This site asks a binder to cover greasy side chains on a sheet of strands while also satisfying the charges around them, most of which are negative. It belongs to the protein translocase subunit SecB from Halanaerobium, and the binder is a nanobody. Every structure and binding effect described here comes from computation rather than measurement.

Target sequence: MKNDITSNFYFDNYIIKKIDLDFNQNFESKDPVNLEFDLDINTSIDQQEHTGWTRLDILIWDEAEKNNYPFTLSMQILGFFSADEDMKADDFLTMCKYNGASILFPFLRSAVADVTKSANITPLTLPLINVKKFIDDKSQ

Starting nanobody: QVQLVESGGALVQPGGSLRLSCAASGFTLRIFPVRWYRQAPGKEREWVAGMRAGSDSTSYEDSVKGRFTISRDDARNTVYLQMNSLKPEDTAVYYCNVFDPDNYWGQGTQVTVSS

A model of the two together, with the target as the first chain:
Amino acid sequence: MKNDITSNFYFDNYIIKKIDLDFNQNFESKDPVNLEFDLDINTSIDQQEHTGWTRLDILIWDEAEKNNYPFTLSMQILGFFSADEDMKADDFLTMCKYNGASILFPFLRSAVADVTKSANITPLTLPLINVKKFIDDKSQ
Amino acid sequence: QVQLVESGGALVQPGGSLRLSCAASGFTLRIFPVRWYRQAPGKEREWVAGMRAGSDSTSYEDSVKGRFTISRDDARNTVYLQMNSLKPEDTAVYYCNVFDPDNYWGQGTQVTVSS
């Protein structure tokens, strides 16, 4: 492996911090239901240790009974990142946001599909997202 | 219920050694970044040593490099701080901490280095 292709930004670990699946027992199966979800991001760094965490929160089909969705699913994925000593704090924070989200989202997509499959539901697969646009929109 | 409990603090003579323990319950330490901090009377809490999430990678504050060693025992879900060549300026309450959104701290253990 060439040292030139390795980064000075590291993905150390992740955990699915919360899974909450709540069925709508009153769901009326009349028309196809489009996938609706909200995605959010929070990040923090510690400059002394050059460590950071990023959390993605997803809420799929909020208020399922009110909106006649088959269920509501919320999940939180938490990732841990680190950097070499010479990375500036602003650069590290930016990497935790953009690169962190890009690294975590595929794991979140897999977890959503696995959870719905385990609940004997047709596996729900999240679409690809424009990570840069997602982060930029949250910054406003 | 998440808990961090430090132990091993004592009175020790300059040049002595001491090993602190931080036992975690309610979560798996290896998943998270773990660190030791210390606070001397009348001073702000300062970082001493850390271990990255999911790995054995360690880092140290300059004044303790070569004297202190952080380590983790995954089977016991415990992190240690081995302190050698202790100096009076190492006198402080030592805390362990996990860096995550909840940012849990232990209650601390007193280390006193005095002749």
């Amino acid at each position: 492996m060439k040292n030139d292709i390795t980064s000075n930004f590291y993905f150390d670990n992740y955990i699915i911090k919360k899974i909450d699946l709540d069925f709508n027992q009153n769901f009326e199966s009349k028309d196809p239901v489009n996938l609706e979800f909200d995605l959010d991001i929070n990040t923090s760094i510690d400059q002394q240790e050059h460590t950071g965490w990023t959390r993605l929160d997803i809420l799929i089909w909020d208020e399922a009974e009110k909106n006649n969705y088959p269920f509501t699913l919320s999940m939180q994925i938490l990732g841990f990142f680190s950097a070499d000593e010479d990375m500036k704090a602003d650069d590290f924070l930016t990497m935790c946001k953009y690169n962190g989200a890009s690294i975590l989202f595929p794991f979140l997509r897999s977890a959503v599909a696995d959870v719905t499959k385990s609940a004997n539901i047709t596996p729900l697969t999240l679409p690809l997202i424009n990570v840069k646009k997602f982060i930029d929109d949250k910054s406003q | 219920q998440v808990q961090l409990v430090e132990s091993g603090g004592a009175l020790v003579q300059p040049g002595g050694s001491l090993r602190l323990s931080c036992a975690a319950s309610g979560f798996t330490l290896r998943i998270f970044p773990v660190r030791w901090y210390r606070q001397a009377p009348g001073k702000e809490r300062e970082w001493v040593a850390g271990m990255r999430a999911g790995s054995d990678s360690t880092s140290y504050e300059d004044s303790v490099k070569g004297r202190f060693t952080i380590s983790r025992d995954d089977a016991r879900n415990t992190v240690y701080l081995q302190m050698n060549s202790l100096k009076p300026e190492d006198t402080a309450v030592y805390y362990c901490n996990v860096f995550d959104p909840d940012n849990y701290w232990g209650q601390g253990t007193q280390v006193t280095v005095s002749s």

Residues are numbered sequentially along each chain, not by an antibody scheme. Each step makes one or more replacements in the incumbent, the best design so far.

## Position 99

Binder Phe99, in CDR3, lies across target Ser44, Ile45, Asp46, Thr51, Gly52 and Trp53. Is Phe99 to Asn harmful or helpful?

Very harmful, the prediction says. Asn99 only grazes target Glu49, Thr51, Trp53 and Phe80. A short polar amide probably cannot cover the surface that the ring buries.

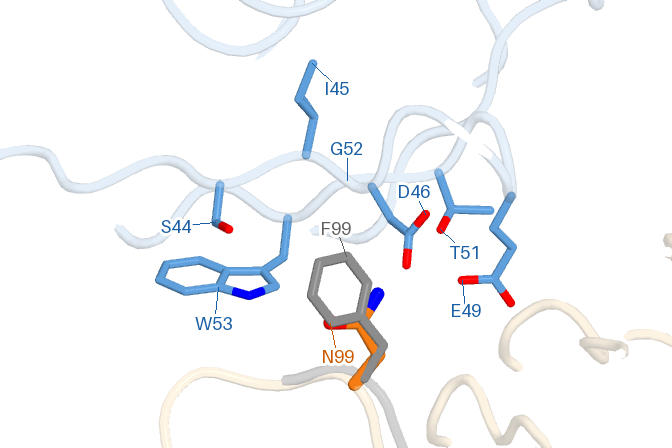
Phe99 to Asn near target Thr51, Gly52 and Trp53, with the old side chain gray, the new one orange and target residues blue. The close-ups each come from a single predicted structure, whose polar contacts are dashed; the description keeps to bonds found in a majority of the models.

## Positions 32, 52, 99 and 102

Binder Phe32 touches target Phe80, Arg52 meets Asp12 and hydrogen-bonds to Ser82, Phe99 covers the Trp53 patch, and Asp102 pairs with Lys17. Can I order Phe32 to Asn, Arg52 to Leu, Phe99 to Ser and Asp102 to Phe together without losing binding?

No, predicted binding drops sharply, and the complex has no reliable model. Aromatic and charged contacts are removed together, so no single replacement can be blamed.

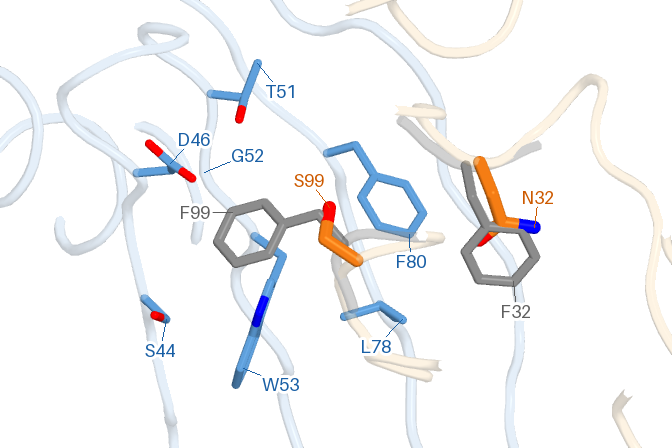
Phe99 to Ser and Phe32 to Asn, laid onto the earlier pose, near target Trp53 and Phe80.

## Position 101

Binder Pro101, in CDR3, rests against target Trp53 and Leu78. How does Pro101 to Glu affect binding strength?

Predicted strength falls steeply, and the nanobody's placement becomes uncertain. A carboxylate likely suits these nonpolar neighbors poorly, and the loop also loses proline's rigidity.

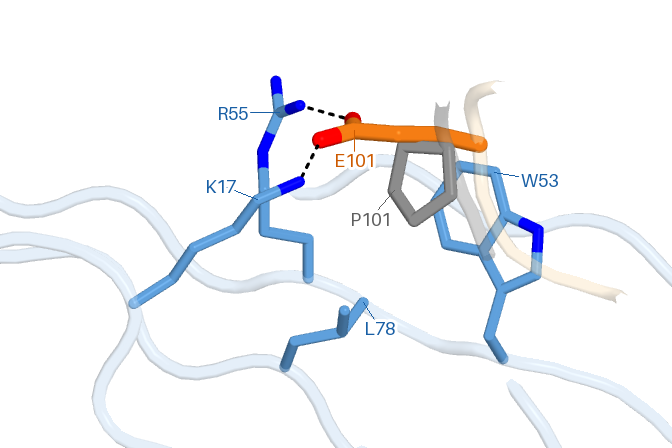
Pro101 to Glu, with target Lys17, Trp53, Arg55 and Leu78.

## Positions 52 and 99

Binder Arg52, in CDR2, reaches target Asp12 and Ser82, while Phe99 covers Thr51 through Trp53. Is Arg52 to Ser with Phe99 to Pro an upgrade over the incumbent?

No, it is a large predicted downgrade, with no dependable binding geometry. Both side chains lose reach, and proline may distort CDR3, but their effects cannot be separated.

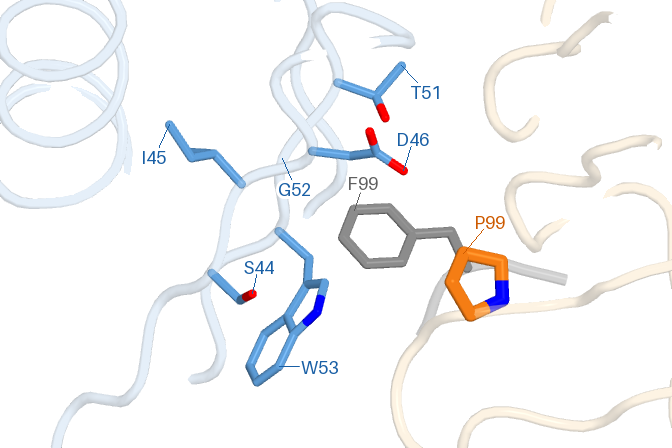
Phe99 to Pro, with target Asp46, Thr51, Gly52 and Trp53.

## Positions 32, 35, 52 and 101

Binder Phe32 meets target Phe80, Arg35 forms salt bridges with Asp46 and Glu49, Arg52 meets Asp12 and Ser82, and Pro101 touches Trp53 and Leu78. Is combining Phe32 to Pro, Arg35 to Leu, Arg52 to Met and Pro101 to Asp harmful or helpful?

Severely harmful, by the computation, which cannot place the binder with confidence. Removing two positive charges and adding a negative one plausibly suits this acidic site badly, though nonpolar contacts change too.

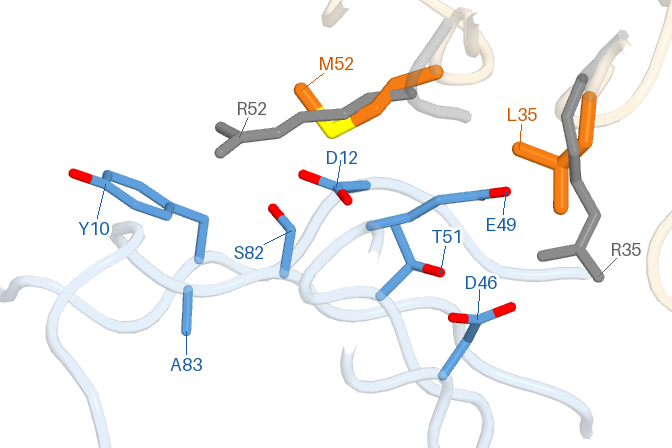
Arg52 to Met and Arg35 to Leu, laid onto the earlier pose, near target Asp12, Asp46 and Glu49.

## Position 59

Binder Ser59, in CDR2, makes no consistent contact with the target. Can I order Ser59 to Arg without worrying about binding?

Yes, binding is expected to improve. Arg59 lies against target Glu49 and hydrogen-bonds to the backbones of Glu49 and Ala83. Its length apparently lets it reach carbonyl oxygens that serine cannot, in an acidic neighborhood. This design becomes the incumbent.

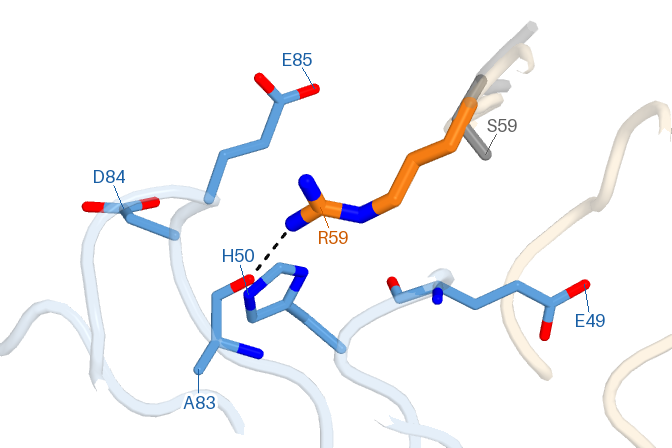
Ser59 to Arg, with target Glu49, His50, Ala83, Asp84 and Glu85.

## Position 33

Binder Pro33, in CDR1, sits against target Phe80. What does Pro33 to Asn do to binding strength?

Modelled strength decreases greatly, and no trustworthy pose emerges. Proline's compact ring may both fit against Phe80 and hold CDR1 in shape, which asparagine would do less well.

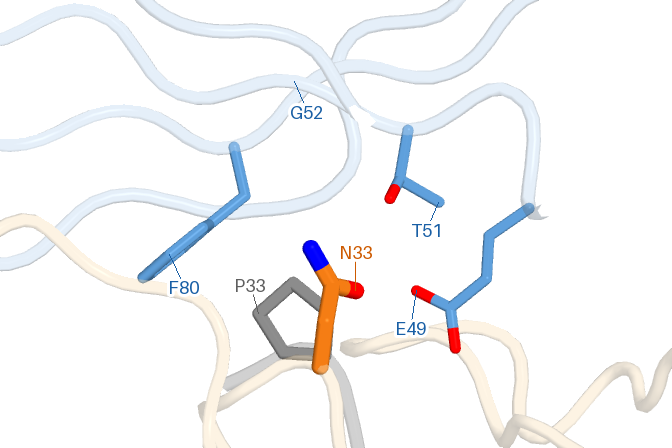
Pro33 to Asn, with target Glu49, Thr51, Gly52 and Phe80.

## Position 101 and a positive charge

Binder Pro101 contacts target Trp53 and Leu78. Is Pro101 to Arg an upgrade over the incumbent?

No, it is predicted to be far worse, and the docking is uncertain. Since glutamate also fares badly, the likely problem is losing a compact nonpolar ring, whichever charge replaces it.

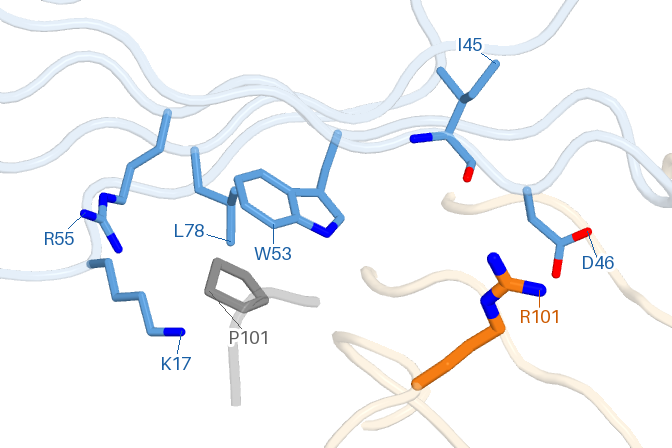
Pro101 to Arg, laid onto the earlier pose, near target Trp53, Arg55 and Leu78.

## Positions 52, 53, 59 and 100

Binder Arg52 hydrogen-bonds to target Ser82 and the Ala83 backbone, and Arg59 to the Glu49 and Ala83 backbones. Ala53 and Asp100 touch Phe80, and Asp100 also pairs with Lys17. Is combining Arg52 to Phe, Ala53 to Ser, Arg59 to Tyr and Asp100 to Asn harmful or helpful?

Very harmful, according to the prediction, which yields no credible arrangement. Aromatic rings probably cannot reproduce the arginines' hydrogen bonding, and asparagine cannot form a salt bridge, but each one's share is unknown.

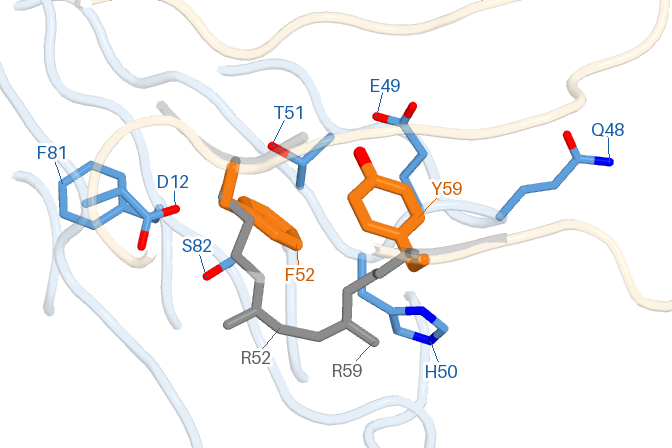
Arg52 to Phe and Arg59 to Tyr, laid onto the earlier pose, near target Asp12, Glu49 and Ser82.

## Positions 32 and 53

Binder Phe32 and Ala53 both lean on target Phe80. Can I order Phe32 to Trp with Ala53 to His and keep binding?

No, expected binding drops a long way, and the pose is unresolved. Enlarging both residues may overcrowd Phe80, although either replacement could be responsible.

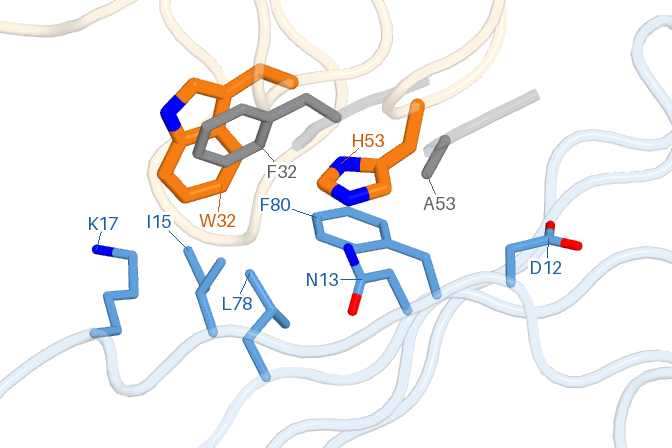
Phe32 to Trp and Ala53 to His, with target Asn13, Ile15 and Phe80.

## Positions 54 and 99

Binder Gly54, in CDR2, only brushes target Asp12 and Asn13, while Phe99 spans Ser44 to Asp46 and Thr51 to Trp53. How do Gly54 to Ala and Phe99 to Met together affect binding strength?

Predicted strength increases, and this design becomes the incumbent. Ala54 settles against Asn13, and Met99 keeps Thr51, Gly52 and Trp53 while leaving the other strand. Binder Arg52 loses its bond to the Ala83 backbone, and Asp100 its contact with Phe80. Methionine presumably supplies nonpolar reach that asparagine lacks, but neither replacement can claim the gain alone.

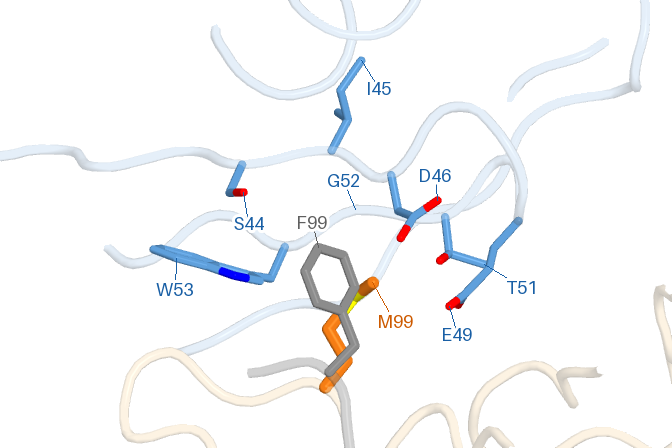
Phe99 to Met, with target Asp46, Thr51, Gly52 and Trp53.

## Position 53

Binder Ala53, in CDR2, touches target Phe80. Is Ala53 to Pro an upgrade over the incumbent?

No, it is a predicted downgrade. Pro53 contacts target Asp12 and Asn13 instead of Phe80, and binder Ala54 loses Asn13. Proline may reshape the turn, trading a nonpolar partner for less suitable polar ones.

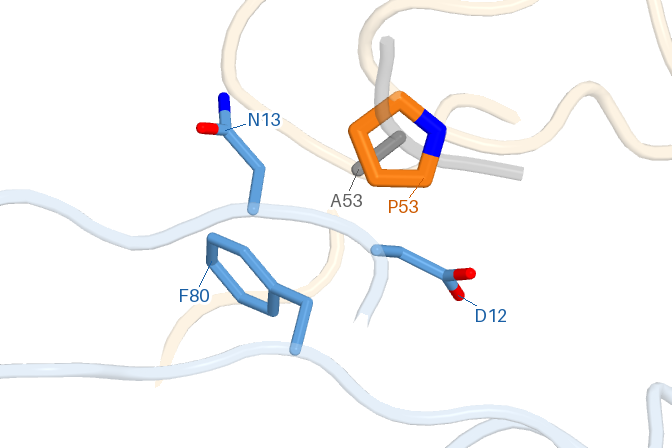
Ala53 to Pro, with target Asp12, Asn13 and Phe80.

## Position 33 and an aromatic ring

Binder Pro33 rests on target Phe80. Is Pro33 to Phe harmful or helpful?

Strongly harmful, the model suggests. Phe33 reaches target Asp12, Thr51, Phe80 and Phe81, and new bonds appear elsewhere, including a salt bridge from binder Arg52 to Asp12. However, Arg52 no longer lies against Ser82, Ala53 leaves Phe80, and Ala54 leaves Asn13. The bulky ring seems to displace CDR2, so new contacts need not mean a better fit.

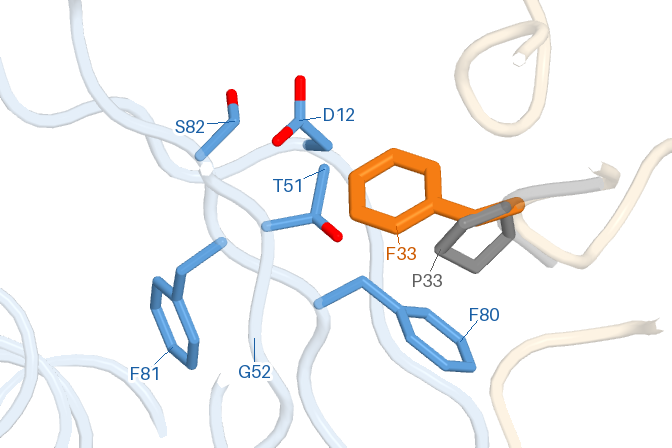
Pro33 to Phe, with target Asp12, Thr51, Phe80 and Phe81.

## Positions 31 and 59

Binder Ile31, in CDR1, touches target Ile15 and makes a backbone hydrogen bond to Asn13. Arg59 now lies against His50 and bonds to the Ala83 backbone. Can I order Ile31 to Phe with Arg59 to Ser without losing binding?

No, predicted binding falls heavily, with no reliable pose. Restoring serine undoes an earlier gain and probably contributes, while the larger ring at 31 may add crowding.

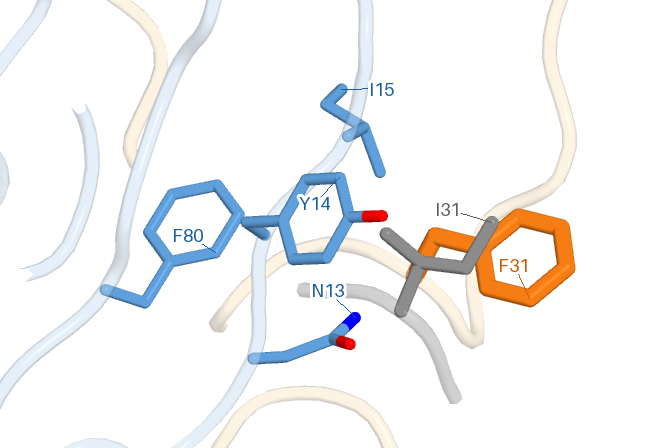
Ile31 to Phe, with target Asn13, Tyr14, Ile15 and Phe80.

## Positions 31, 32, 34 and 104

Binder Ile31 meets target Asn13 and Ile15, and Phe32 meets Phe80. Val34 in CDR1 and Tyr104 in CDR3 have no lasting target contact. What do Ile31 to Asn, Phe32 to Tyr, Val34 to Thr and Tyr104 to Asp together do to binding strength?

Computed strength increases, making this the incumbent. Asn31 preserves the contacts of isoleucine, and Tyr32 touches Ile15 as well as Phe80. Thr34 and Asp104 stay out of contact. Tyrosine's wider coverage is a plausible contributor, but no replacement is tested alone.

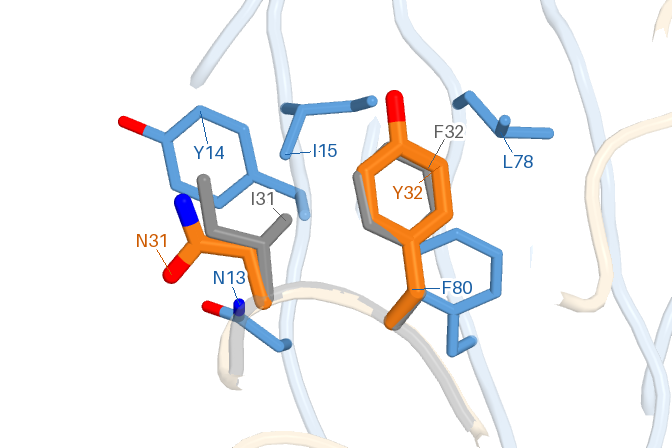
Ile31 to Asn and Phe32 to Tyr, with target Asn13, Ile15 and Phe80.

## Position 101 in a changed setting

Binder Pro101 still sits against target Trp53 and Leu78. With the loops now altered, is Pro101 to Arg an upgrade over the incumbent?

No, it is again a large predicted downgrade. Arg101 finds no stable partner. Binder Arg59 gains contact with target Glu49, but Asp102 loses its salt bridge to Lys17, and Tyr37 its hydrogen bond to Asp46. This suggests that proline also positions the surrounding loop.

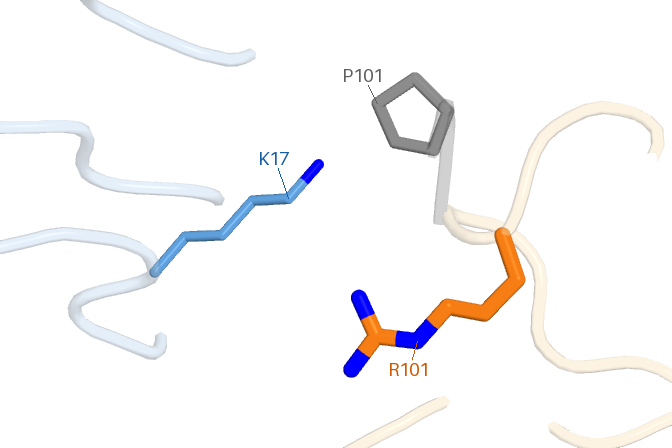
Pro101 to Arg near target Lys17, with the old binder laid onto the new pose.

## What the target wants

The best design carries Ile31 to Asn, Phe32 to Tyr, Val34 to Thr, Gly54 to Ala, Ser59 to Arg, Phe99 to Met and Tyr104 to Asp. It is predicted to bind far better than the start, with a confidently modelled interface.

Final nanobody: QVQLVESGGALVQPGGSLRLSCAASGFTLRNYPTRWYRQAPGKEREWVAGMRAASDSTRYEDSVKGRFTISRDDARNTVYLQMNSLKPEDTAVYYCNVMDPDNDWGQGTQVTVSS

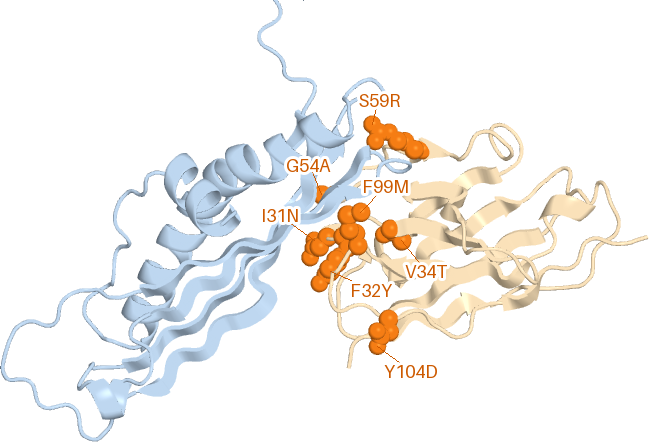
The whole final complex, with the target pale blue, the binder pale orange and side chains that differ from the start as orange spheres.

The predictions favor a closely fitted nonpolar center. Binder Pro33, Ala53 and an aromatic Tyr32 surround target Phe80, while Pro101 covers Trp53 and Leu78. Position 99 suits a long nonpolar side chain, Met or Phe, over Thr51, Gly52 and Trp53. At the edge, Asn31 and Ala54 meet Asn13.

Around that center, they favor matched polar groups. Binder Arg59 bonds to the backbones of target Glu49 and Ala83, Arg52 engages Asp12 and Ser82, and Arg35 pairs with Glu49. Framework Tyr37 bonds to Asp46 and Glu49, and Trp47 lies against Gln48 and Glu49. Asp100 and Asp102 pair with Lys17. Of these polar positions, only 59 is tested alone.

The predictions argue against charge at 101, Asn or Phe at 33, Asn at 99 and Pro at 53. Less certainly, since the evidence comes from combined replacements, they discourage crowding target Phe80 or removing the arginines that face the acidic rim.